# Tuning a minibinder against a TAXI family TRAP solute receptor

The target is a TRAP transporter solute receptor of the TAXI family, from Alcaligenaceae.

Target sequence: MNRITKSLLIGLVTIISACSDEKSSTKQKASTESTAQSSGTPTDAQNKLQTKFVTIATGGASGPTNIYATTLANEYARVYGVNSKTQTTGASIENLNLFKLKKVEMAFLMSDTLIEAVEGKRNFSEPIKSIRQIATLYPNFVHIVVRADSDIKEVSDLRGKRVSVGAQNSATEMNTRAILKFFDISYDDIYEDYLGYAESAEALRAGRVDAAFLTTGIPNSSLMDLNQTMPFRLLALPPEKVEEIVKEETYFQKNTIPAGTYGSSPDVPTIAILNAMIVQESLSEDDVYKLTKTFFESLPKLRASHQSIKDVNVMDAQKGHVAPMHPGAKRYYDEVNARGSAEGGASGGASGGATSYVPGNTPAEVPGSTSSEATRS

Starting binder sequence: MGKWYLVPKDPEQYNYDIDYFLDNLYVPTGVGSWDSKEEGEEFYEKLPEKDKKFIKNYNLIIEEVE

This is the structural model for those sequences.
Amino acid sequence: MNRITKSLLIGLVTIISACSDEKSSTKQKASTESTAQSSGTPTDAQNKLQTKFVTIATGGASGPTNIYATTLANEYARVYGVNSKTQTTGASIENLNLFKLKKVEMAFLMSDTLIEAVEGKRNFSEPIKSIRQIATLYPNFVHIVVRADSDIKEVSDLRGKRVSVGAQNSATEMNTRAILKFFDISYDDIYEDYLGYAESAEALRAGRVDAAFLTTGIPNSSLMDLNQTMPFRLLALPPEKVEEIVKEETYFQKNTIPAGTYGSSPDVPTIAILNAMIVQESLSEDDVYKLTKTFFESLPKLRASHQSIKDVNVMDAQKGHVAPMHPGAKRYYDEVNARGSAEGGASGGASGGATSYVPGNTPAEVPGSTSSEATRS
Amino acid sequence: MGKWYLVPKDPEQYNYDIDYFLDNLYVPTGVGSWDSKEEGEEFYEKLPEKDKKFIKNYNLIIEEVE
Repeated sequence: MNRITKSLLIGLVTIISACSDEKSSTKQKASTESTAQSSGTPTDAQNKLQTKFVTIATGGASGPTNIYATTLANEYARVYGVNSKTQTTGASIENLNLFKLKKVEMAFLMSDTLIEAVEGKRNFSEPIKSIRQIATLYPNFVHIVVRADSDIKEVSDLRGKRVSVGAQNSATEMNTRAILKFFDISYDDIYEDYLGYAESAEALRAGRVDAAFLTTGIPNSSLMDLNQTMPFRLLALPPEKVEEIVKEETYFQKNTIPAGTYGSSPDVPTIAILNAMIVQESLSEDDVYKLTKTFFESLPKLRASHQSIKDVNVMDAQKGHVAPMHPGAKRYYDEVNARGSAEGGASGGASGGATSYVPGNTPAEVPGSTSSEATRS
Repeated sequence: MGKWYLVPKDPEQYNYDIDYFLDNLYVPTGVGSWDSKEEGEEFYEKLPEKDKKFIKNYNLIIEEVE
């Protein structure tokens, strides 16, 4: 593998392609602004942004953000009359190159890449100080899969076993390696194999491996397929290990794979890595307040365009940030939290958020709503 | 015409492993897209076998994206 870490500067090639897309969006602004005025608004001056552009870097070309970010850009243009469009890239780090060069105002990326960029670690020669976070989005859960009849009951039982650790150089493999360290397990303690999601499911079915790690959204299609032919179960992470892991590796967040995700399975305590939404520090507090508000108000339209954002909600999105929150987003969240307290005296559990990713917004332990002990006076 | 990208054949199969792989591919090369399919195929042929195995196993293809 060629380790040309300075080739992040070669991202200028990708910036040239981004500029082409920006020019095509200029024509869309006028028609959206006309539609907004036809809604009977007396003046749109208070609805205008100070920024002239809201360009959104969407991550990998076929990633879920490409789909719903277009809807979001259209909503920003409709509501504020701003020139808003998406910018397709080949990789999430390419989004950060565009962001560092001020070519985009907003971007999506995974929290592990985000914390590396904020701290100037691994692939980043220095911190990117212009990053501000406005939300966390959908989680990617750590799954540890064994056959239902397996003797393996906990992670420490993996010693001496045949274990798929994830595809070589995958996020799953990096997570597996990091997690096993907290149990004092290295690859010398197991018979490791480097299999992707579908290969891992097949290897479990065929009895070629005893366990498999998958870091993925839910439900995973390979595990759904496996569930049709071979009973399996997911190992839980012990609560003490979860606390240890999330304290040291802050891009991991405590989470739970919900009961019923893979048939009649129980809740599975685990950890997850969340997608994140960032903006330029240089955007004004008023602009980011408006962009954050409109994002959450647009969620019904975004959910209609892609399932991955289905359970994103304002209460959970303010938690688990790994970069500094923009003051505009903080202002919006403070407003929402205060309104929920004032309106819901008897409905104290009405927050939509939970510490676990649960479709349908069931009343789970929600740190924001269940820990609103500040209202006990 | 658009640019050519490495993407899953089925867009619904885009996942965290793919996102992480594309980042790791991008960092040492600076390459996230191509102006032609041939350029992408030439890039693929020069990859280490572990990267080719990932691409095959996750069913990634070189596709034009508008």

Every structure described here, and every gain, loss or tie in binding, is a computational estimate rather than a measurement.

## Design 1

Q: With serine in place of Asn24 and leucine in place of Asp51, does the binder hold the target more tightly or more loosely than the starting baseline?

A: More tightly, by prediction. Both old helical residues only graze target Asn169. Leu51 now rests against it, as does binder Phe21, while Ser24 makes no lasting contact and binder Gln13 loses its hydrogen bond to target Ser221. Better packing around Asn169 may explain the gain. This becomes the baseline.

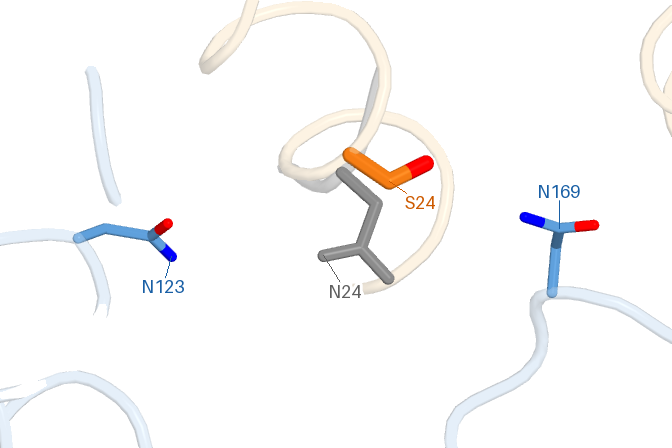
Serine in place of Asn24 near target Asn123 and Asn169, with the old side chain gray, the new one orange and target residues blue. Each close-up shows one of several predicted models, with close polar atoms joined by dashes; the text goes by what most predictions agree on, which may be fewer bonds.

## Design 2

Q: What happens to binding with tryptophan in place of Tyr16, valine in place of Leu22 and asparagine in place of Asp35?

A: It is predicted to drop. Tyr16, on the first helix, sits among target Met110, Asn140, Ala171, Thr215 and Ile273 and hydrogen-bonds to Asp112. Trp16 keeps all this and reaches further, Val22 settles against target Gly90 and Ala91, and loop position 35 stays out of contact. Binder Phe21 loses target Asn169, but the broader interface does not readily explain the decline.

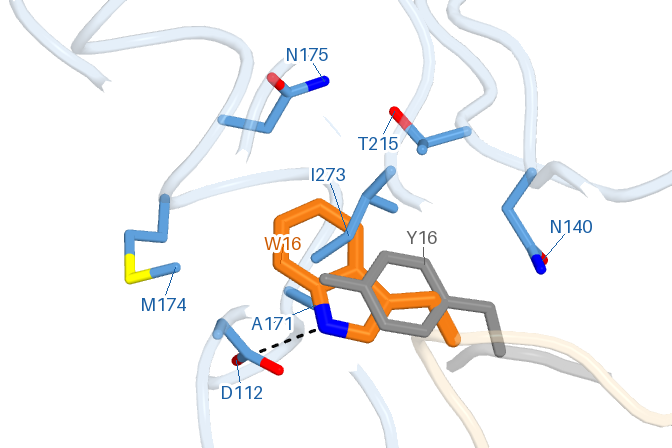
Tryptophan in place of Tyr16, with target Asp112, Asn140, Met174 and Asn175.

## Design 3

Q: Would serine in place of Pro8 and aspartate in place of Tyr26 make binding weaker or stronger?

A: Much weaker, the prediction suggests, with no dependable bound arrangement. Pro8, in the first strand, only brushes target Ser62. Helical Tyr26 lies against target Ile93 and Glu94 and hydrogen-bonds to Asn97. Aspartate would remove that ring and bring a negative charge near Glu94, a plausible source of trouble.

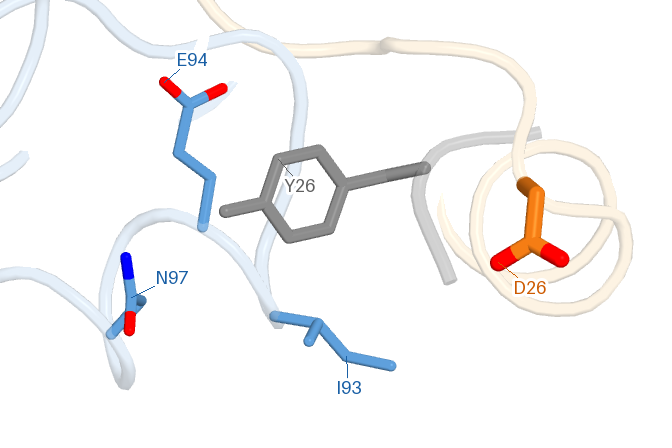
Aspartate in place of Tyr26, overlaid on the baseline pose beside target Ile93, Glu94 and Asn97.

## Design 4

Q: Is binding better with serine in place of Asp17, phenylalanine in place of Leu22 and glutamate in place of Ser33?

A: No, it is predicted to be far worse, and the binder finds no reliable placement. Asp17, on the first helix, accepts hydrogen bonds from the backbone of target Ala171 and Thr172 and from the Thr172 side chain. Short, neutral serine probably cannot reproduce that network. Leu22 and Ser33 have little or no contact to lose, though their replacements could also hurt.

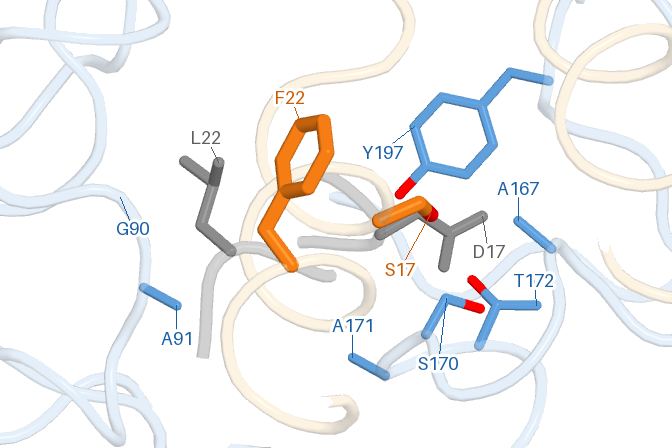
Serine in place of Asp17 and phenylalanine in place of Leu22, with target Gly90, Ala91, Ala171 and Thr172.

## Design 5

Q: Which binds more tightly, the baseline or a design with tyrosine in place of Asp17 and leucine in place of Tyr20?

A: The baseline, by a wide predicted margin. The new design has no convincing bound structure. Tyrosine puts a bulky ring where a compact carboxylate meets the target backbone, and leucine removes the flat surface that Tyr20 lays across target Asn169, Ser170, Ala171 and Met174. Either could be responsible.

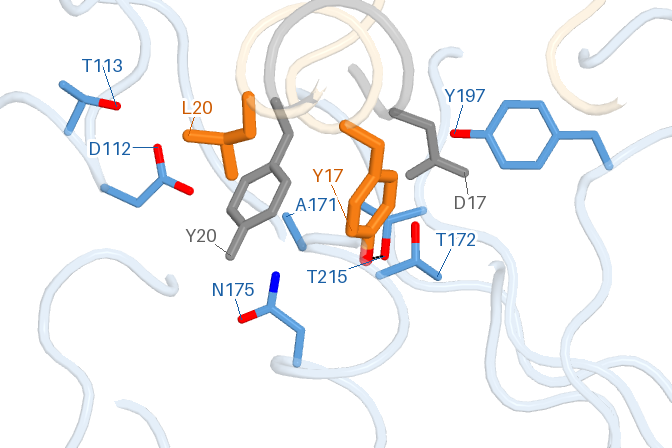
Tyrosine in place of Asp17 and leucine in place of Tyr20, with target Ala171, Thr172 and Tyr197.

## Design 6

Q: Suppose we have aspartate in place of Tyr5 and histidine in place of both Asn15 and Tyr16. Is this a poorer binder?

A: Yes, a far poorer one in the model, and its position is uncertain. Tyr5, in the first strand, covers target Ala61 and Thr88 through Gly90, while loop residue Asn15 leans on target Tyr197. Aspartate cannot offer a ring's surface, and His16 may be too short to reach target Asp112.

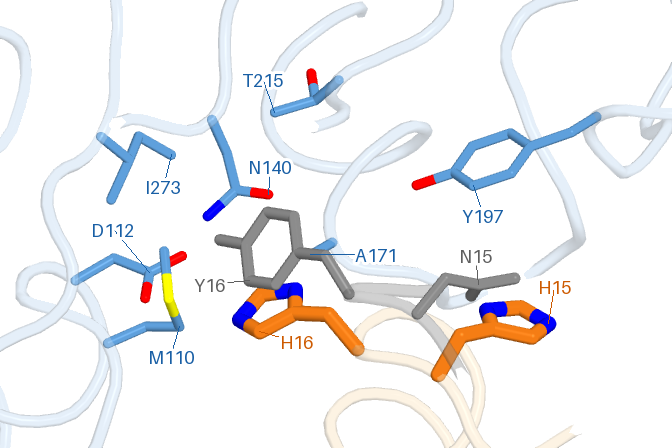
Histidine in place of Asn15 and Tyr16, with target Met110, Asp112 and Tyr197.

## Design 7

Q: With phenylalanine in place of Tyr26 and tyrosine in place of both Thr29 and Gly32, is binding tighter or looser?

A: Looser, as computed. The binder shifts, and Phe26, lacking the hydroxyl that bonds to target Asn97, no longer touches the target steadily. Tyr32 gains packing on target Gly90 and Glu94, while Tyr29 only skims the target's N-terminus. Binder Tyr5 and Phe21 also lose contacts, so the added rings may cost more than they bring.

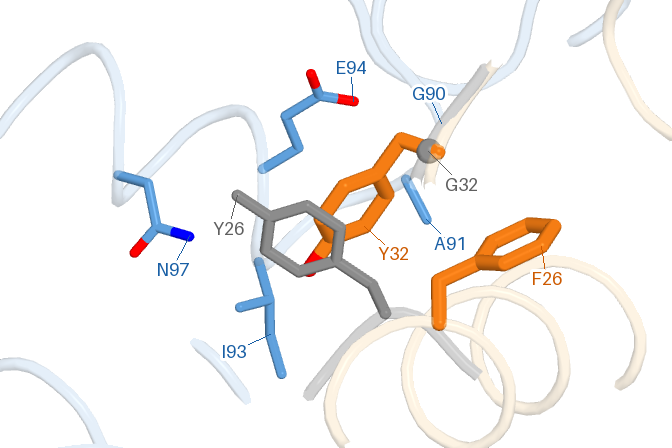
Phenylalanine in place of Tyr26 and tyrosine in place of Gly32, with target Gly90, Glu94 and Asn97.

## Design 8

Q: What do serine in place of Thr29 and threonine in place of Val65 do to binding?

A: Predicted binding stays about the same. Position 29 has no stable contact either way, and Thr65, in the second strand, gives up valine's contact with target Ala61. Elsewhere, binder Leu22 gains target Ala91 and Phe21 loses target Asn169. These look like minor trades, and the baseline stands.

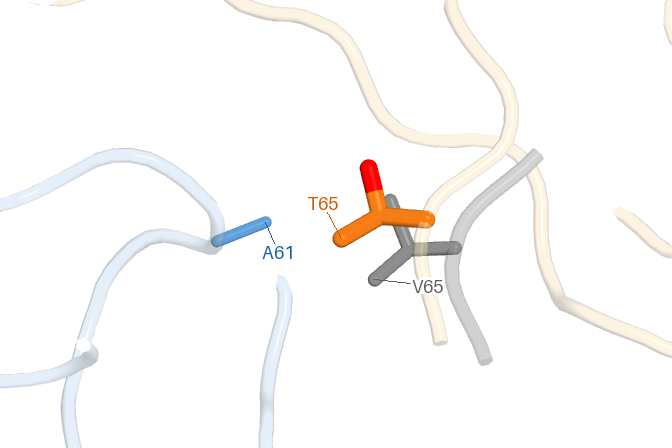
Threonine in place of Val65, beside target Ala61.

## Design 9

Q: Would glutamate in place of Val7, alanine in place of Asp17 and tryptophan in place of Leu22 weaken or strengthen binding?

A: Weaken it greatly, by prediction, leaving no trustworthy complex. Alanine's side chain cannot make any of Asp17's hydrogen bonds. Glu7 also adds charge where valine meets target Ser62, and Trp22 adds bulk near target Gly90 and Ala91. The carboxylate again looks important, although it is never replaced alone.

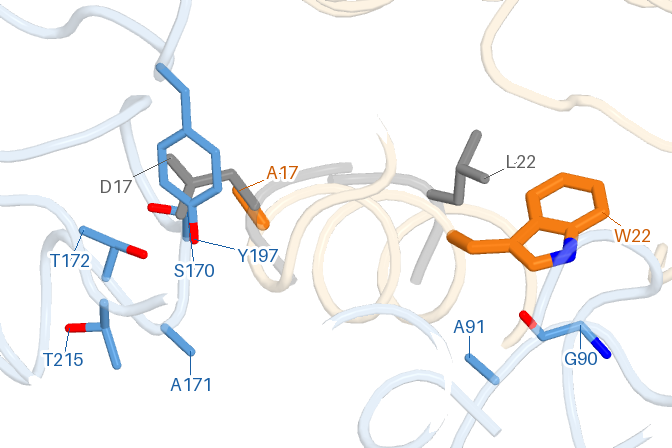
Alanine in place of Asp17 and tryptophan in place of Leu22, with target Gly90, Ala91, Ala171 and Thr172.

## Design 10

Q: Does binding improve with alanine in place of Val7 and arginine in place of Phe21?

A: No, the expected binding is far worse, with no settled pose. Val7 touches target Ser62, and Phe21, on the first helix, touches target Asn169. Such modest contacts hardly explain the size of the loss. These hydrophobic residues may also support the binder's own fold.

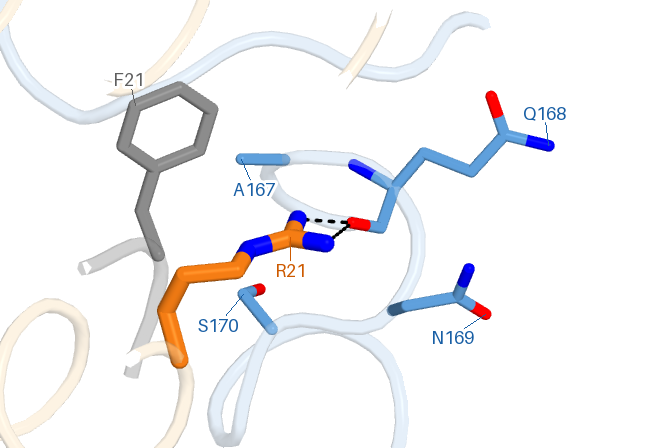
Arginine in place of Phe21, with target Ala167, Gln168, Asn169 and Ser170.

## Design 11

Q: Compare the baseline with a design carrying leucine in place of Pro8, histidine in place of Tyr14 and valine in place of Asn15. Which binds more tightly?

A: The baseline is strongly favored in the prediction, which cannot place the new design reliably. Loop residue Tyr14 lies along target Gly60, Ser62, Gly63 and Pro64, a backbone-rich surface suited to a flat ring. Histidine offers less area, and changing Pro8 and Asn15 may reshape the approach to the first helix.

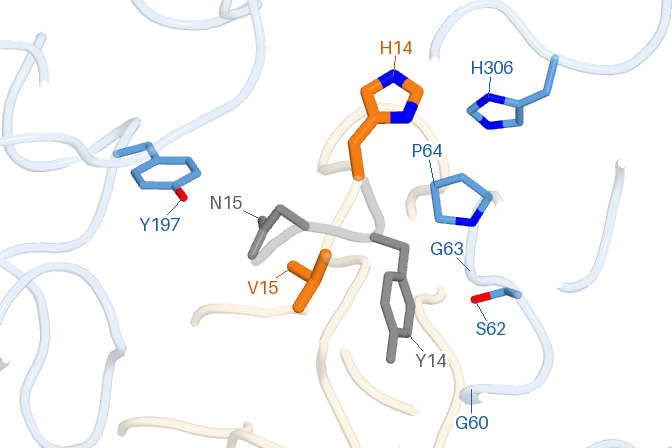
Histidine in place of Tyr14 and valine in place of Asn15, overlaid on the baseline pose near target Gly60, Pro64 and Tyr197.

## Design 12

Q: Suppose the binder has leucine in place of Asp23, methionine in place of Phe54 and alanine in place of Val65. Does it bind more poorly?

A: Yes, much more poorly in the model, with no clear docking position. Asp23, on the first helix, hydrogen-bonds to the backbone of target Ser92 and Ile93, which leucine's side chain cannot do. Methionine also removes the third helix's ring from target Ala167 and Ser170, and Ala65 offers less surface to target Ala61.

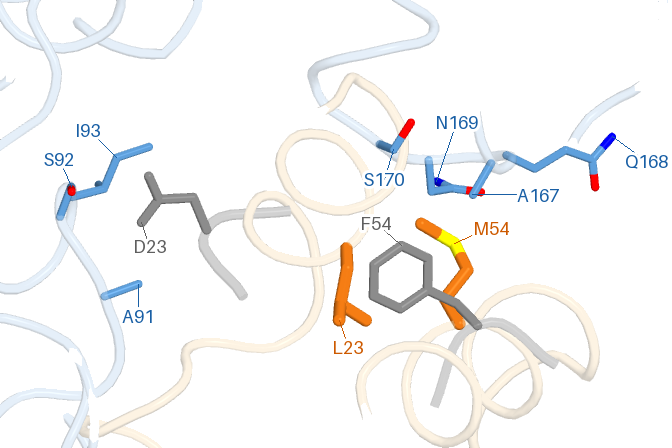
Leucine in place of Asp23 and methionine in place of Phe54, overlaid on the baseline pose with target Ser92, Ile93, Ala167 and Ser170.

## Design 13

Q: With asparagine in place of Asp23, histidine in place of Gly32 and tryptophan in place of Phe54, is the grip tighter or looser?

A: Tighter, according to the prediction. Asn23 keeps the backbone hydrogen bonds to target Ser92 and Ile93 and adds one to the Ser92 side chain, suggesting this site needs a polar group but not a charge. His32 hydrogen-bonds to target Glu94, which glycine only grazes, and Trp54 lies against target Gln168 and Asn169. Binder Tyr26 trades target Ile93 and Glu94 for Gly90. No single substitution can claim the gain, and all three enter the baseline.

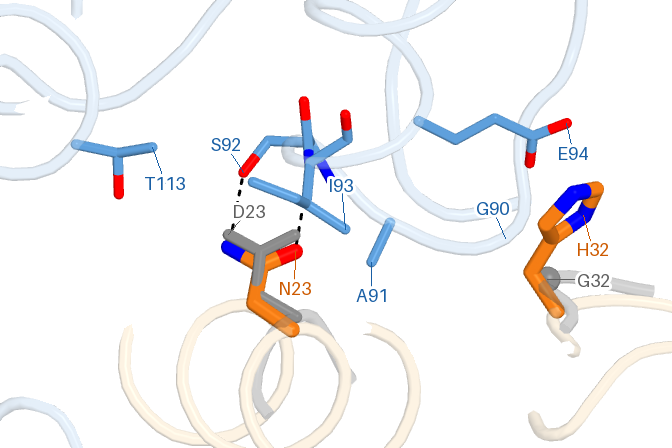
Asparagine in place of Asp23 and histidine in place of Gly32, with target Ser92, Ile93 and Glu94.

## Design 14

Q: How does binding respond to valine in place of Tyr5 and alanine in place of Pro8?

A: It falls steeply in the prediction, and no credible pose emerges. Valine is probably too small to span target Ala61 and Thr88 through Gly90 as Tyr5 does. Pro8 has little contact, but every design that replaces it fares badly, so its rigidity may matter too.

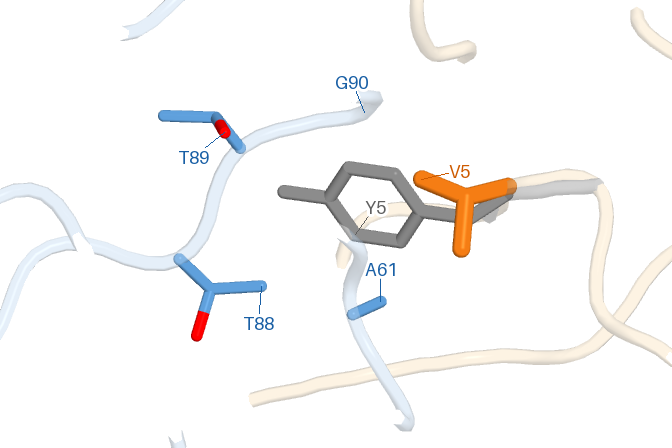
Valine in place of Tyr5, overlaid on the baseline pose with target Ala61, Thr88, Thr89 and Gly90.

## Design 15

Q: Would phenylalanine in place of both Pro11 and Tyr14, with leucine in place of Tyr16, give weaker or stronger binding?

A: Far weaker, the model suggests, with the bound arrangement unresolved. Leu16 loses both the ring that fills the target pocket and the hydroxyl that bonds to target Asp112. Phe14 retains a ring but drops its hydroxyl, and Phe11 removes a loop proline near target Ser62. Their effects cannot be separated.

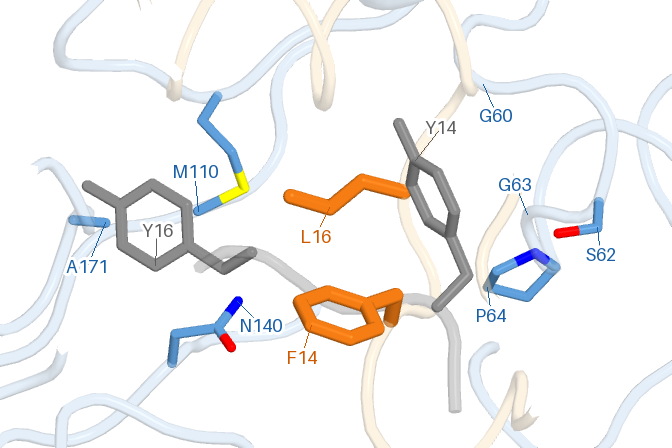
Leucine in place of Tyr16 and phenylalanine in place of Tyr14, overlaid on the baseline pose near target Gly60, Ser62, Met110 and Asn140.

## Design 16

Q: Is binding better with phenylalanine in place of Trp34, aspartate in place of Leu51 and glycine in place of Asn59?

A: Yes, it is predicted to be better. None of these positions, two in loops and one in the third helix, holds a steady target contact before or after, so the effect is probably indirect. The binder shifts: its Glu12 hydrogen-bonds to target His306 and its Pro11 meets target Ser62, while Tyr5 and Tyr14 lose some packing. All three are kept, returning position 51 to its starting residue.

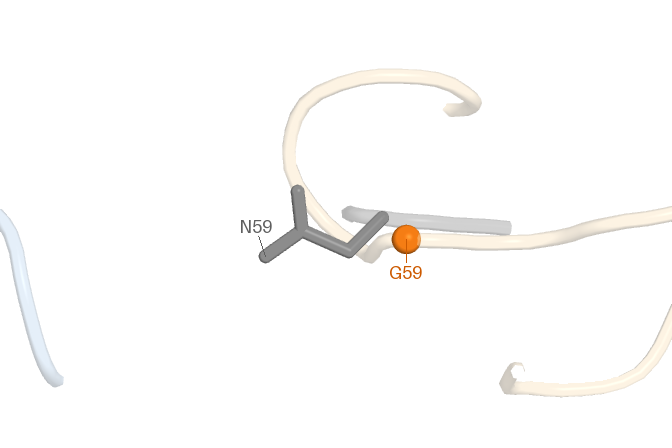
Glycine in place of Asn59, with no target residue close enough to draw.

## What this target wants

Design 16 is the best overall, with far better predicted binding than the start and a confidently modelled interface. It differs from the start by Asn23, Ser24, His32, Phe34, Trp54 and Gly59.

Final binder sequence: MGKWYLVPKDPEQYNYDIDYFLNSLYVPTGVHSFDSKEEGEEFYEKLPEKDKKWIKNYGLIIEEVE

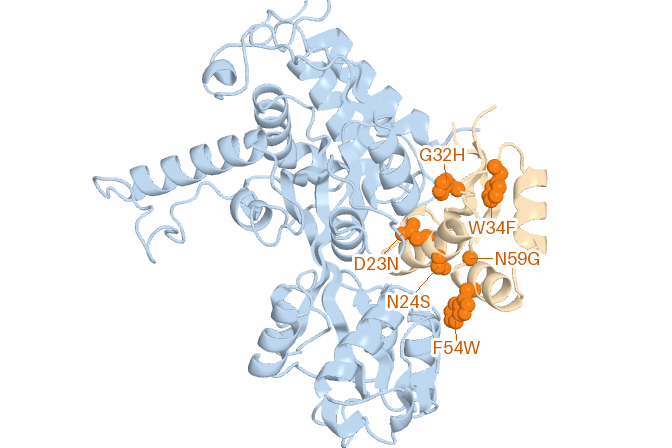
The final complex, with the target pale blue, the binder pale orange and side chains that differ from the start as orange spheres.

Because substitutions come in groups, the lessons for single positions are inferences. The predictions favor a first helix that carries the interface: Tyr16 in the pocket by target Asp112, Asp17 bonding to target Ala171 and Thr172, Tyr20 over target Asn169 through Met174, and a small polar residue at 23, aspartate or asparagine, facing target Ser92 and Ile93.

Around that helix, they favor tyrosines at binder positions 5, 14 and 26 against the target's glycine-containing loops. The best design also has His32 beside target Glu94, Trp54 against target Ala167, Tyr194 and Leu195, and Glu12 bonding to target His306.

The predictions disfavor replacing Asp17 or these tyrosines, even with other aromatics, putting a hydrophobic side chain at 23, or disturbing Val7, Pro8 and Phe21. Extra contacts alone do not ensure better predicted binding, and positions away from the interface are worth exploring for how they seat the binder.